# Antibody substitutions against a DUF7710 domain-containing protein

The target is a DUF7710 domain-containing protein from Bacteroidota: MAQAAVGPDVWVFHGMGGRFTSGVFTTREKAEAWIMKHELTGILTRYPLDVSAYDWALETGAFRVKKPEQTSAEFIQKFTSASQEHYHYDPHDIG

The starting antibody Fv, numbered sequentially along each chain: VH: QVQLQESGPGLVKPSETLSLTCTVSGGSRRGAQWSWIRQPPGKGLEWIGYIDSDGRTLYNPSLRSRVTISVDTSKNQFSLKLSSVTAADTAVYYCARHQFPLSPSDPPSDIWGQGTMVTVSS VL: DIQMTQSPSSLSASVGDRVTITCQASQDIGFILNWYQQKPGKAPKLLIYDAFNDETGVPSRFSGSGSGTDFTFTISSLQPEDIATYYCQQLLGSPYTFGLGTKVDIK

Predicted structure:
Amino acid sequence: MAQAAVGPDVWVFHGMGGRFTSGVFTTREKAEAWIMKHELTGILTRYPLDVSAYDWALETGAFRVKKPEQTSAEFIQKFTSASQEHYHYDPHDIG
Amino acid sequence: QVQLQESGPGLVKPSETLSLTCTVSGGSRRGAQWSWIRQPPGKGLEWIGYIDSDGRTLYNPSLRSRVTISVDTSKNQFSLKLSSVTAADTAVYYCARHQFPLSPSDPPSDIWGQGTMVTVSS
Amino acid sequence: DIQMTQSPSSLSASVGDRVTITCQASQDIGFILNWYQQKPGKAPKLLIYDAFNDETGVPSRFSGSGSGTDFTFTISSLQPEDIATYYCQQLLGSPYTFGLGTKVDIK
């Protein structure tokens, strides 16, 4: 059974309406404290360090290459996946 | 293998609370989102909301004031309560699970129950 | 809310035909879009996630493409068992909105 050998993770917050990430945190708990303190709306996503989203998806089985264009630079540079562990925050919801 | 089954009353009176339970076979896993989705007869799908493995909820804003999703880990169940129902809430209600791939042995998965029809009528 | 405009609303095609269904998102959603198949009387079944990634066990005739706002779902050679309604769904932002569906029938 393969281990999770990709190193430490970070948690990246992208706020609703923002064009760039507005916070990066070492733990979900630190990110949530900041999000809750300011009653923010957005998405908090877990990223392994030094592993691209594309490579992460291949390693975890969240994606498997089936067509040649799926190895092109254009495809790789745009790659994102909702299979990455993520959580939506909305101050109007009880959680 | 994980399986989901909806249960609850098929008939609910207007102004009352619709209450459904989704029973999960195969246990719960960390990194899962447990959703409710509905489909009025002959119409499309509407996402209601979810509860995650940490107990946090996210609701469709159009239903938020009337919706509660909760989990009972001792019974491997999660539930939907929709208050103040009207005929517009008549639909097939589905429960579903989305699993994040937290390890190579946990590939992403999207599993739905078979659905249960709820009719709102006097 | 992110709106999903799905077209056509229905179509009829012959066995072996190539079928194409489109979805347009009201804002950039990257690749964060699923395609579902719903056969009459059944729950939806996930076929494609992240716009292009097929779920385990899905026949190779089903595929998806696109990014940003414009997405395409294709059945390369329509089979009798593909009679169903097909839905797209965006999962970038709450609420996770669906397209209105495309009903596919055999001539």

All structures and changes in binding described here are computed, not measured.

## Candidate 1

With heavy-chain Thr57 to Leu and light-chain Asp54 to Tyr, the predicted grip loosens. Thr57 in CDR-H2 only grazes target Asp93, Ile94 and Gly95, while Asp54 in CDR-L2 forms a salt bridge with target Lys66. Tyrosine cannot supply that charge, but the variant has no reliable pose, so the cause stays open.

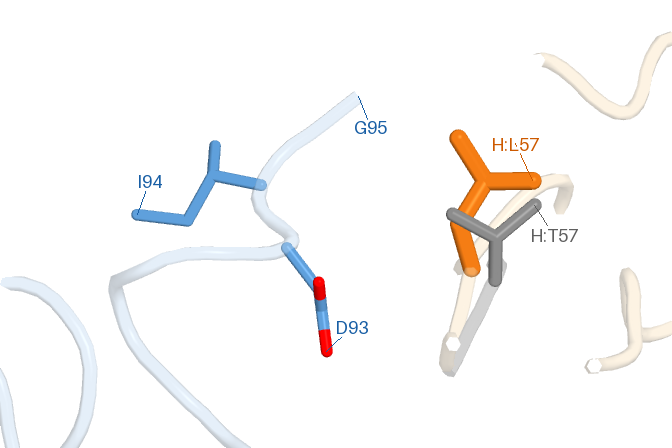
Heavy-chain Thr57 to Leu near target Asp93, Ile94 and Gly95, with the old side chain gray, the new one orange and target residues blue. Each close-up shows one of several predicted models, with close polar atoms joined by dashes; the text counts only contacts that most of the models share.

## Candidate 2

The heavy-chain Leu102 to Ile and Ser105 to Arg variant is predicted to bind about as tightly as the working design. Both CDR-H3 positions are peripheral: Leu102 brushes target Glu85, isoleucine also brushes target Arg46, and neither residue at 105 makes steady contact.

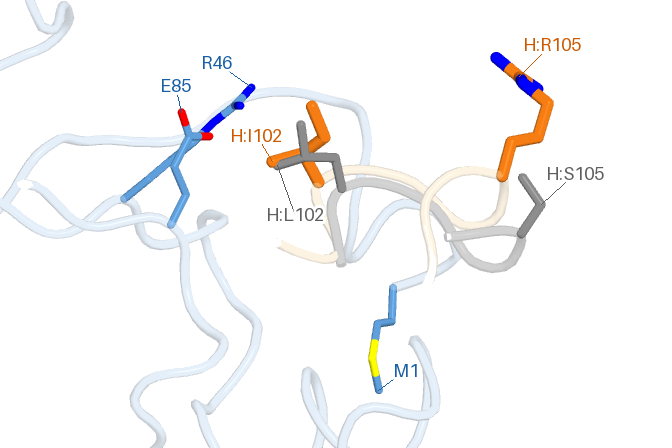
Heavy-chain Leu102 to Ile and Ser105 to Arg, with target Met1, Arg46 and Glu85.

## Candidate 3

With heavy-chain Leu58 to Tyr and light-chain Asp50 to Ile, the modelled complex holds together far less tightly. Leu58 rests against target His88, and Asp50 hydrogen-bonds to target Ser81 and the Ala82 backbone. Isoleucine's side chain cannot make those bonds, a plausible cost, though no dependable pose emerges to confirm it.

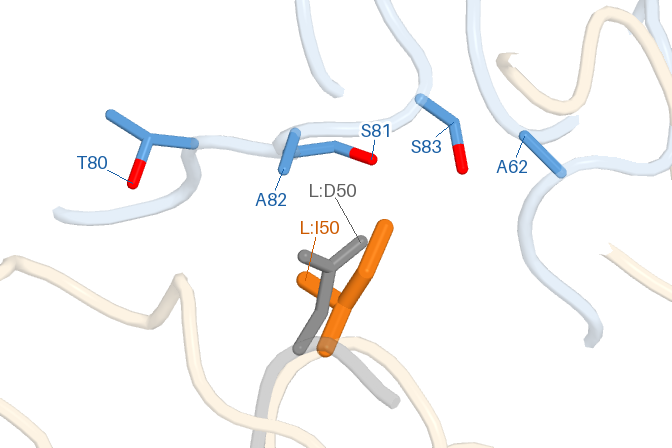
Light-chain Asp50 to Ile, laid onto the earlier design's pose, beside target Thr80, Ser81, Ala82 and Ser83.

## Candidate 4

The heavy-chain Arg56 to Gln and Phe100 to Gln variant seems, by prediction, to bind far less strongly. Arg56 lies against target Tyr89, near the like-charged Arg28, while Phe100 covers target Ser83 through His86. Losing that broad aromatic surface may matter, but the variant's pose is uncertain and neither substitution is isolated.

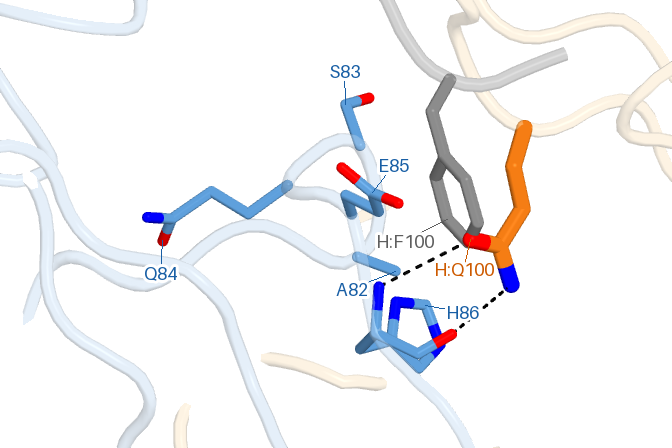
Heavy-chain Phe100 to Gln beside target Ala82 through His86.

## Candidate 5

With light-chain Phe52 to Leu, predicted binding resembles that of the working design. Phenylalanine nestles against target Phe63, Phe75 and Phe79. Leucine keeps the first two and adds a backbone hydrogen bond to target Lys66, so a smaller hydrophobic residue apparently suffices. The starting design stays.

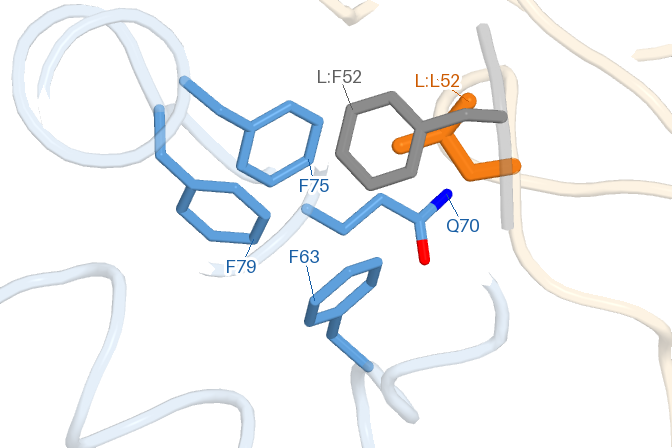
Light-chain Phe52 to Leu among target Phe63, Gln70, Phe75 and Phe79.

## Candidate 6

Heavy-chain Leu102 to Arg presumably leaves predicted binding on par with the working design. A glancing contact with target Glu85 gives way to a positive charge near target Arg46. Any repulsion seems cheap at this edge position.

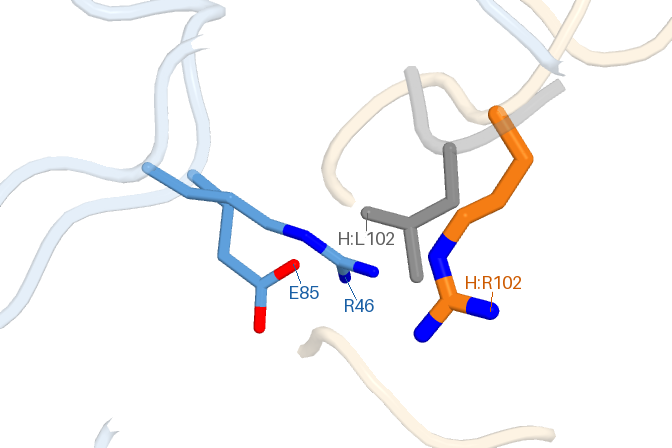
Heavy-chain Leu102 to Arg near target Arg46 and Glu85.

## Candidate 7

With heavy-chain Leu58 to Asn and light-chain Phe52 to Leu, the predicted grip tightens. Asn58 trades packing on target His88 for a hydrogen bond to target Asp93, and light-chain Ser94 now meets that histidine. Leu52 repeats its earlier contacts. Since it was neutral alone, the gain probably comes from Asn58 or the pairing. Both enter the working design.

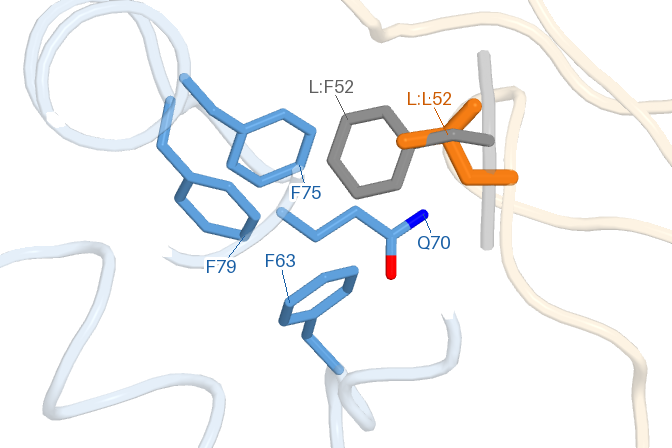
Light-chain Phe52 to Leu beside target Phe63, Gln70, Phe75 and Phe79.

## Candidate 8

The light-chain Phe31 to Met and Asp54 to Gly variant is predicted to bind less tightly than the working design. Phe31 in CDR-L1 spans target Phe75, Lys78 and Phe79, whereas methionine reaches only Phe75. Gly54 loses the salt bridge to target Lys66 and a backbone hydrogen bond to target Arg64. Either substitution could contribute.

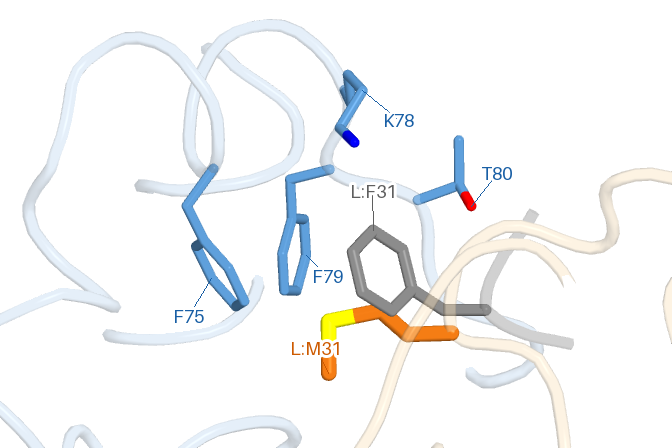
Light-chain Phe31 to Met against target Phe75, Lys78, Phe79 and Thr80.

## Candidate 9

With light-chain Gly93 to Asn and Tyr96 to Trp, both in CDR-L3, the modelled complex is held less tightly. Position 93 barely reaches the target either way. Trp96 still leans on target His88 but lacks tyrosine's hydrogen bond, and light-chain Ser94 loses its contact there. Added bulk may crowd the histidine.

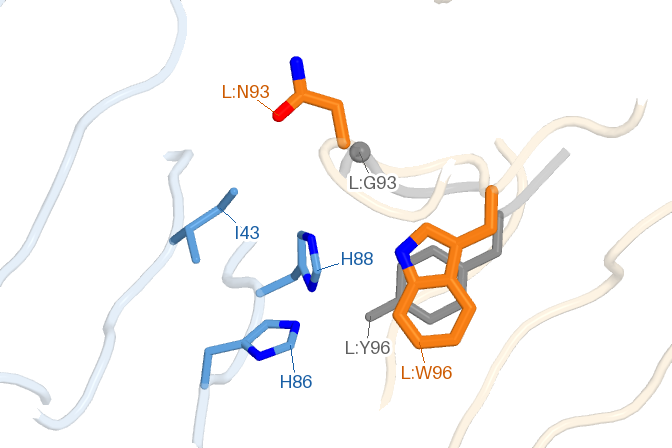
Light-chain Tyr96 to Trp and Gly93 to Asn around target Ile43, His86 and His88.

## Candidate 10

The heavy-chain Pro108 to Asn variant appears in the model to bind about as strongly as the working design. Proline's packing on target Ala62 and Ser83 becomes a hydrogen bond to Ser83, apparently an even trade.

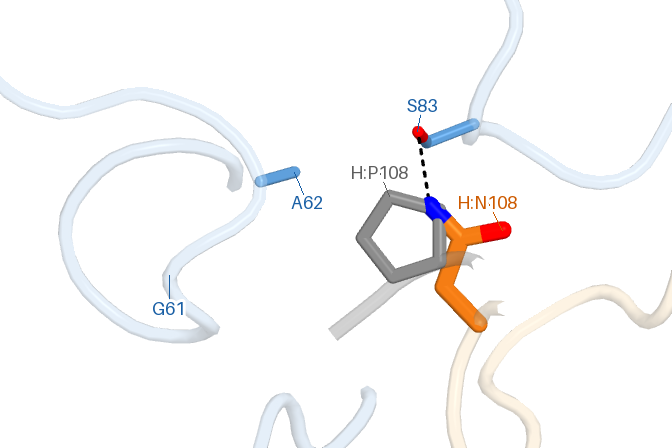
Heavy-chain Pro108 to Asn near target Gly61, Ala62 and Ser83.

## Candidate 11

With heavy-chain Gly31 to Thr and light-chain Asp54 to Arg, predicted binding trails far behind the working design. Gly31 in CDR-H1 skims target Glu85 and Tyr87. Arg54 would put positive charge beside target Arg64 and Lys66, where aspartate is complementary. Repulsion is plausible, but without a trustworthy pose Thr31 remains a suspect too.

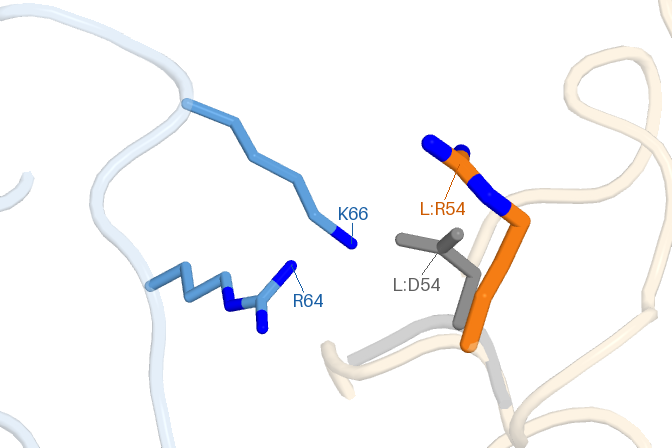
Light-chain Asp54 to Arg beside target Arg64 and Lys66.

## Candidate 12

Heavy-chain His98 to Arg makes the binder inferior to the working design in predicted binding. Histidine scarcely touches target Ala82, while arginine hydrogen-bonds to its backbone. Meanwhile heavy-chain Phe100 loses contact with target Tyr87, so the longer side chain may disturb CDR-H3 packing.

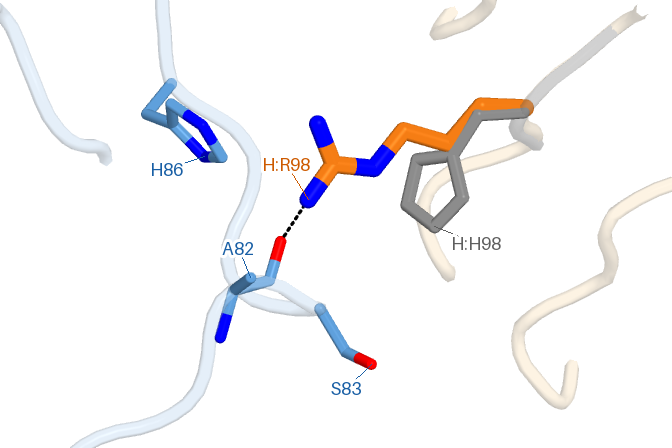
Heavy-chain His98 to Arg near target Ala82, Ser83 and His86.

## Candidate 13

With light-chain Tyr96 to Leu, the predicted grip tightens. Leucine gives up the hydrogen bond to target His88 but keeps the packing. Heavy-chain Tyr50 now hydrogen-bonds to that histidine, heavy-chain Asn58 bonds to its backbone, and heavy-chain Gln33 settles against target Tyr87. The smaller residue likely makes room for these neighbours. Leu96 joins the working design.

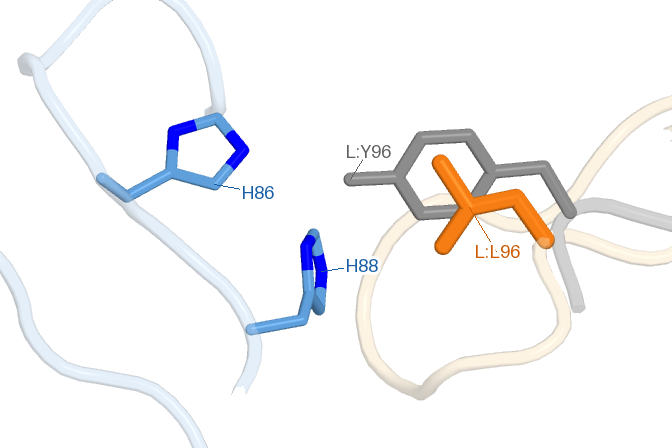
Light-chain Tyr96 to Leu beside target His86 and His88.

## Candidate 14

The light-chain Asp54 to Ser variant is predicted to bind about as tightly as the working design. Aspartate here forms salt bridges with target Arg64 and Lys66, while serine hardly reaches Lys66. Those bridges look dispensable, perhaps offset by a new hydrogen bond from light-chain Asn53 to the target Ala62 backbone. Asp54 stays.

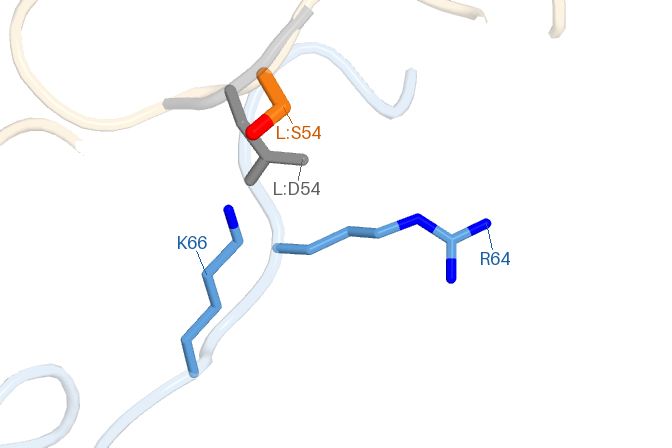
Light-chain Asp54 to Ser near target Arg64 and Lys66.

## Candidate 15

With heavy-chain Arg56 to Gly and Asn58 to Lys, the modelled complex binds far less tightly. Arg56 now forms a salt bridge with target Glu32 and lies against Met36, and glycine loses both. Lys58 preserves asparagine's contacts with target His88 and adds Tyr89. Losing the arginine is the likelier cause, though it is not tested alone.

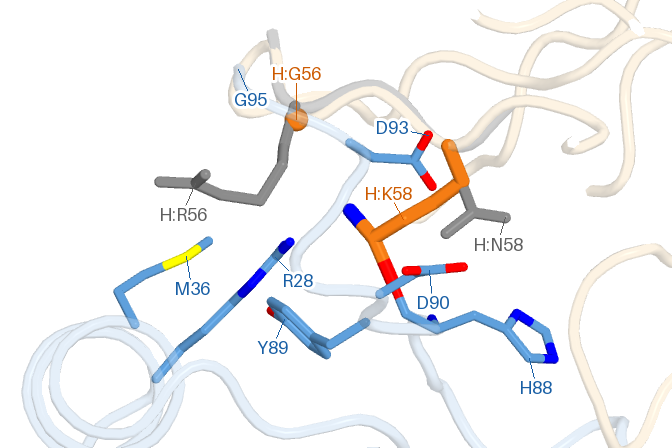
Heavy-chain Asn58 to Lys and Arg56 to Gly, with target Arg28, Met36, His88, Tyr89 and Asp93.

## Candidate 16

The heavy-chain Ala32 to Val and light-chain Gly30 to Glu variant seems, by prediction, to bind more strongly. Heavy-chain position 32 only grazes target Tyr87 either way. Glu30 turns a faint contact with target Thr80 into packing and a hydrogen bond, while light-chain Phe31 loses its backbone bond there. The contacts point toward Glu30, but credit cannot be divided. Both enter the working design.

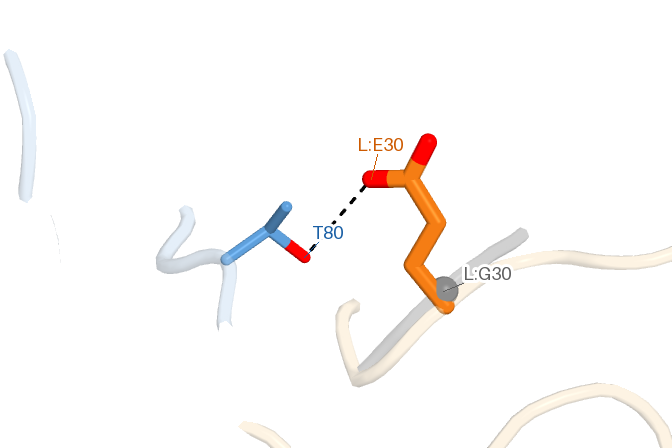
Light-chain Gly30 to Glu beside target Thr80.

## Candidate 17

With light-chain Leu92 to Arg, predicted binding falls far behind the working design. The backbone hydrogen bond to target His88 survives, but light-chain Leu96 loses its packing there. A long, charged side chain may unsettle CDR-L3, although the contacts do not explain so large a drop.

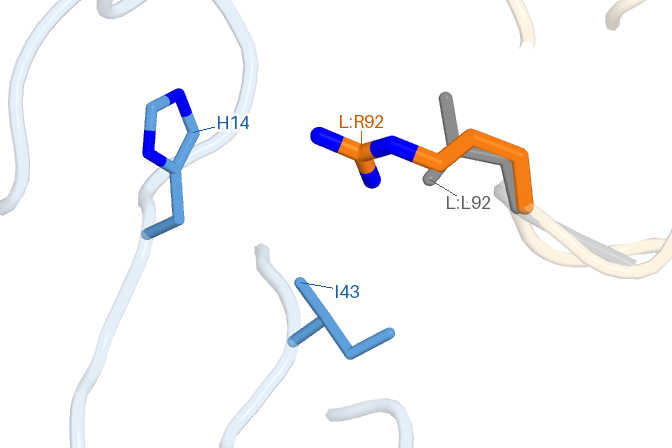
Light-chain Leu92 to Arg near target His14 and Ile43.

## Candidate 18

Heavy-chain Asn58 to Leu with light-chain Asp50 to Gly leaves the binder far inferior in predicted binding. Leu58 returns to packing on target His88, dropping the hydrogen bond to target Asp93. Gly50 loses the bonds to target Ser81 and the Ala82 backbone. Both remove polar contacts, and both may contribute.

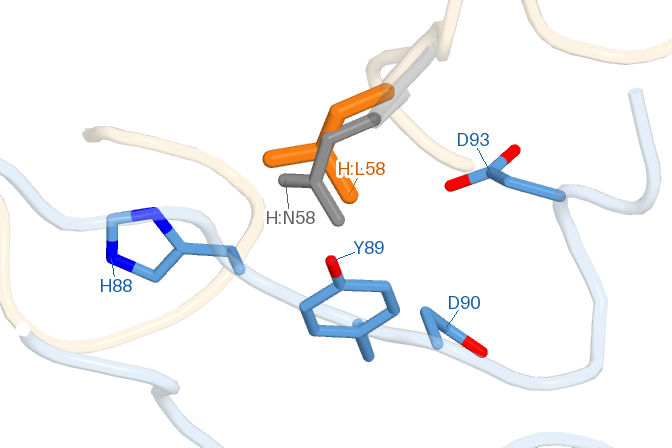
Heavy-chain Asn58 to Leu near target His88, Tyr89, Asp90 and Asp93.

## What the target wants

Candidate 16 is the overall best, predicted to bind far better than the start. It carries heavy-chain Val32 and Asn58, and light-chain Glu30, Leu52 and Leu96.

Its sequence: VH: QVQLQESGPGLVKPSETLSLTCTVSGGSRRGVQWSWIRQPPGKGLEWIGYIDSDGRTNYNPSLRSRVTISVDTSKNQFSLKLSSVTAADTAVYYCARHQFPLSPSDPPSDIWGQGTMVTVSS VL: DIQMTQSPSSLSASVGDRVTITCQASQDIEFILNWYQQKPGKAPKLLIYDALNDETGVPSRFSGSGSGTDFTFTISSLQPEDIATYYCQQLLGSPLTFGLGTKVDIK

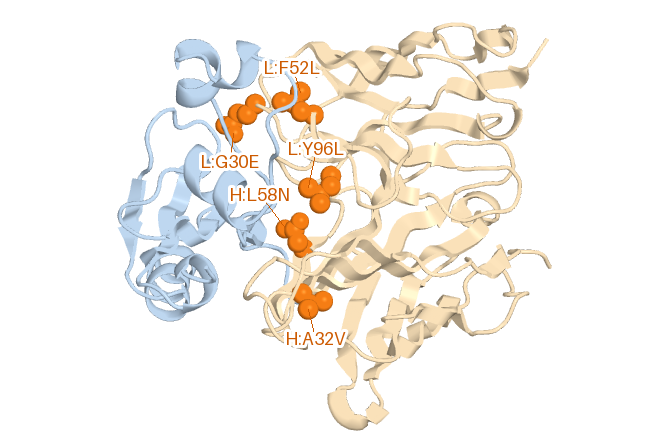
The final complex, target pale blue and binder pale orange, with side chains that differ from the start as orange spheres.

Around the target strand bearing His88, the predictions favor compact hydrophobic residues at light-chain 92 and 96, with polar partners at heavy-chain Tyr50 and Asn58. Heavy-chain Phe100 supplies an aromatic face along target Gln84 through Tyr87.

Complementary charges flank this strand. Heavy-chain Asp52 and Asp54 meet target Arg28, heavy-chain Arg56 meets target Glu32, and heavy-chain Arg64 meets target Asp90 and Asp93. Of these, only Arg56 is varied, and never alone.

At target Thr80 through Ala82, the predictions favor hydrogen-bond acceptors, light-chain Glu30 and Asp50. The nearby target phenylalanines suit hydrophobic partners: light-chain Phe31, and Leu or Phe at light-chain 52. Light-chain 54 accepts Asp or Ser, and heavy-chain 102, 105 and 108 tolerate the substitutions tried.

The clearest things to avoid are arginine at light-chain 92 or heavy-chain 98, each predicted to weaken binding alone. Evidence from paired substitutions also argues against removing light-chain Asp50, heavy-chain Arg56 or heavy-chain Phe100, and against bulky or positive residues at light-chain 54.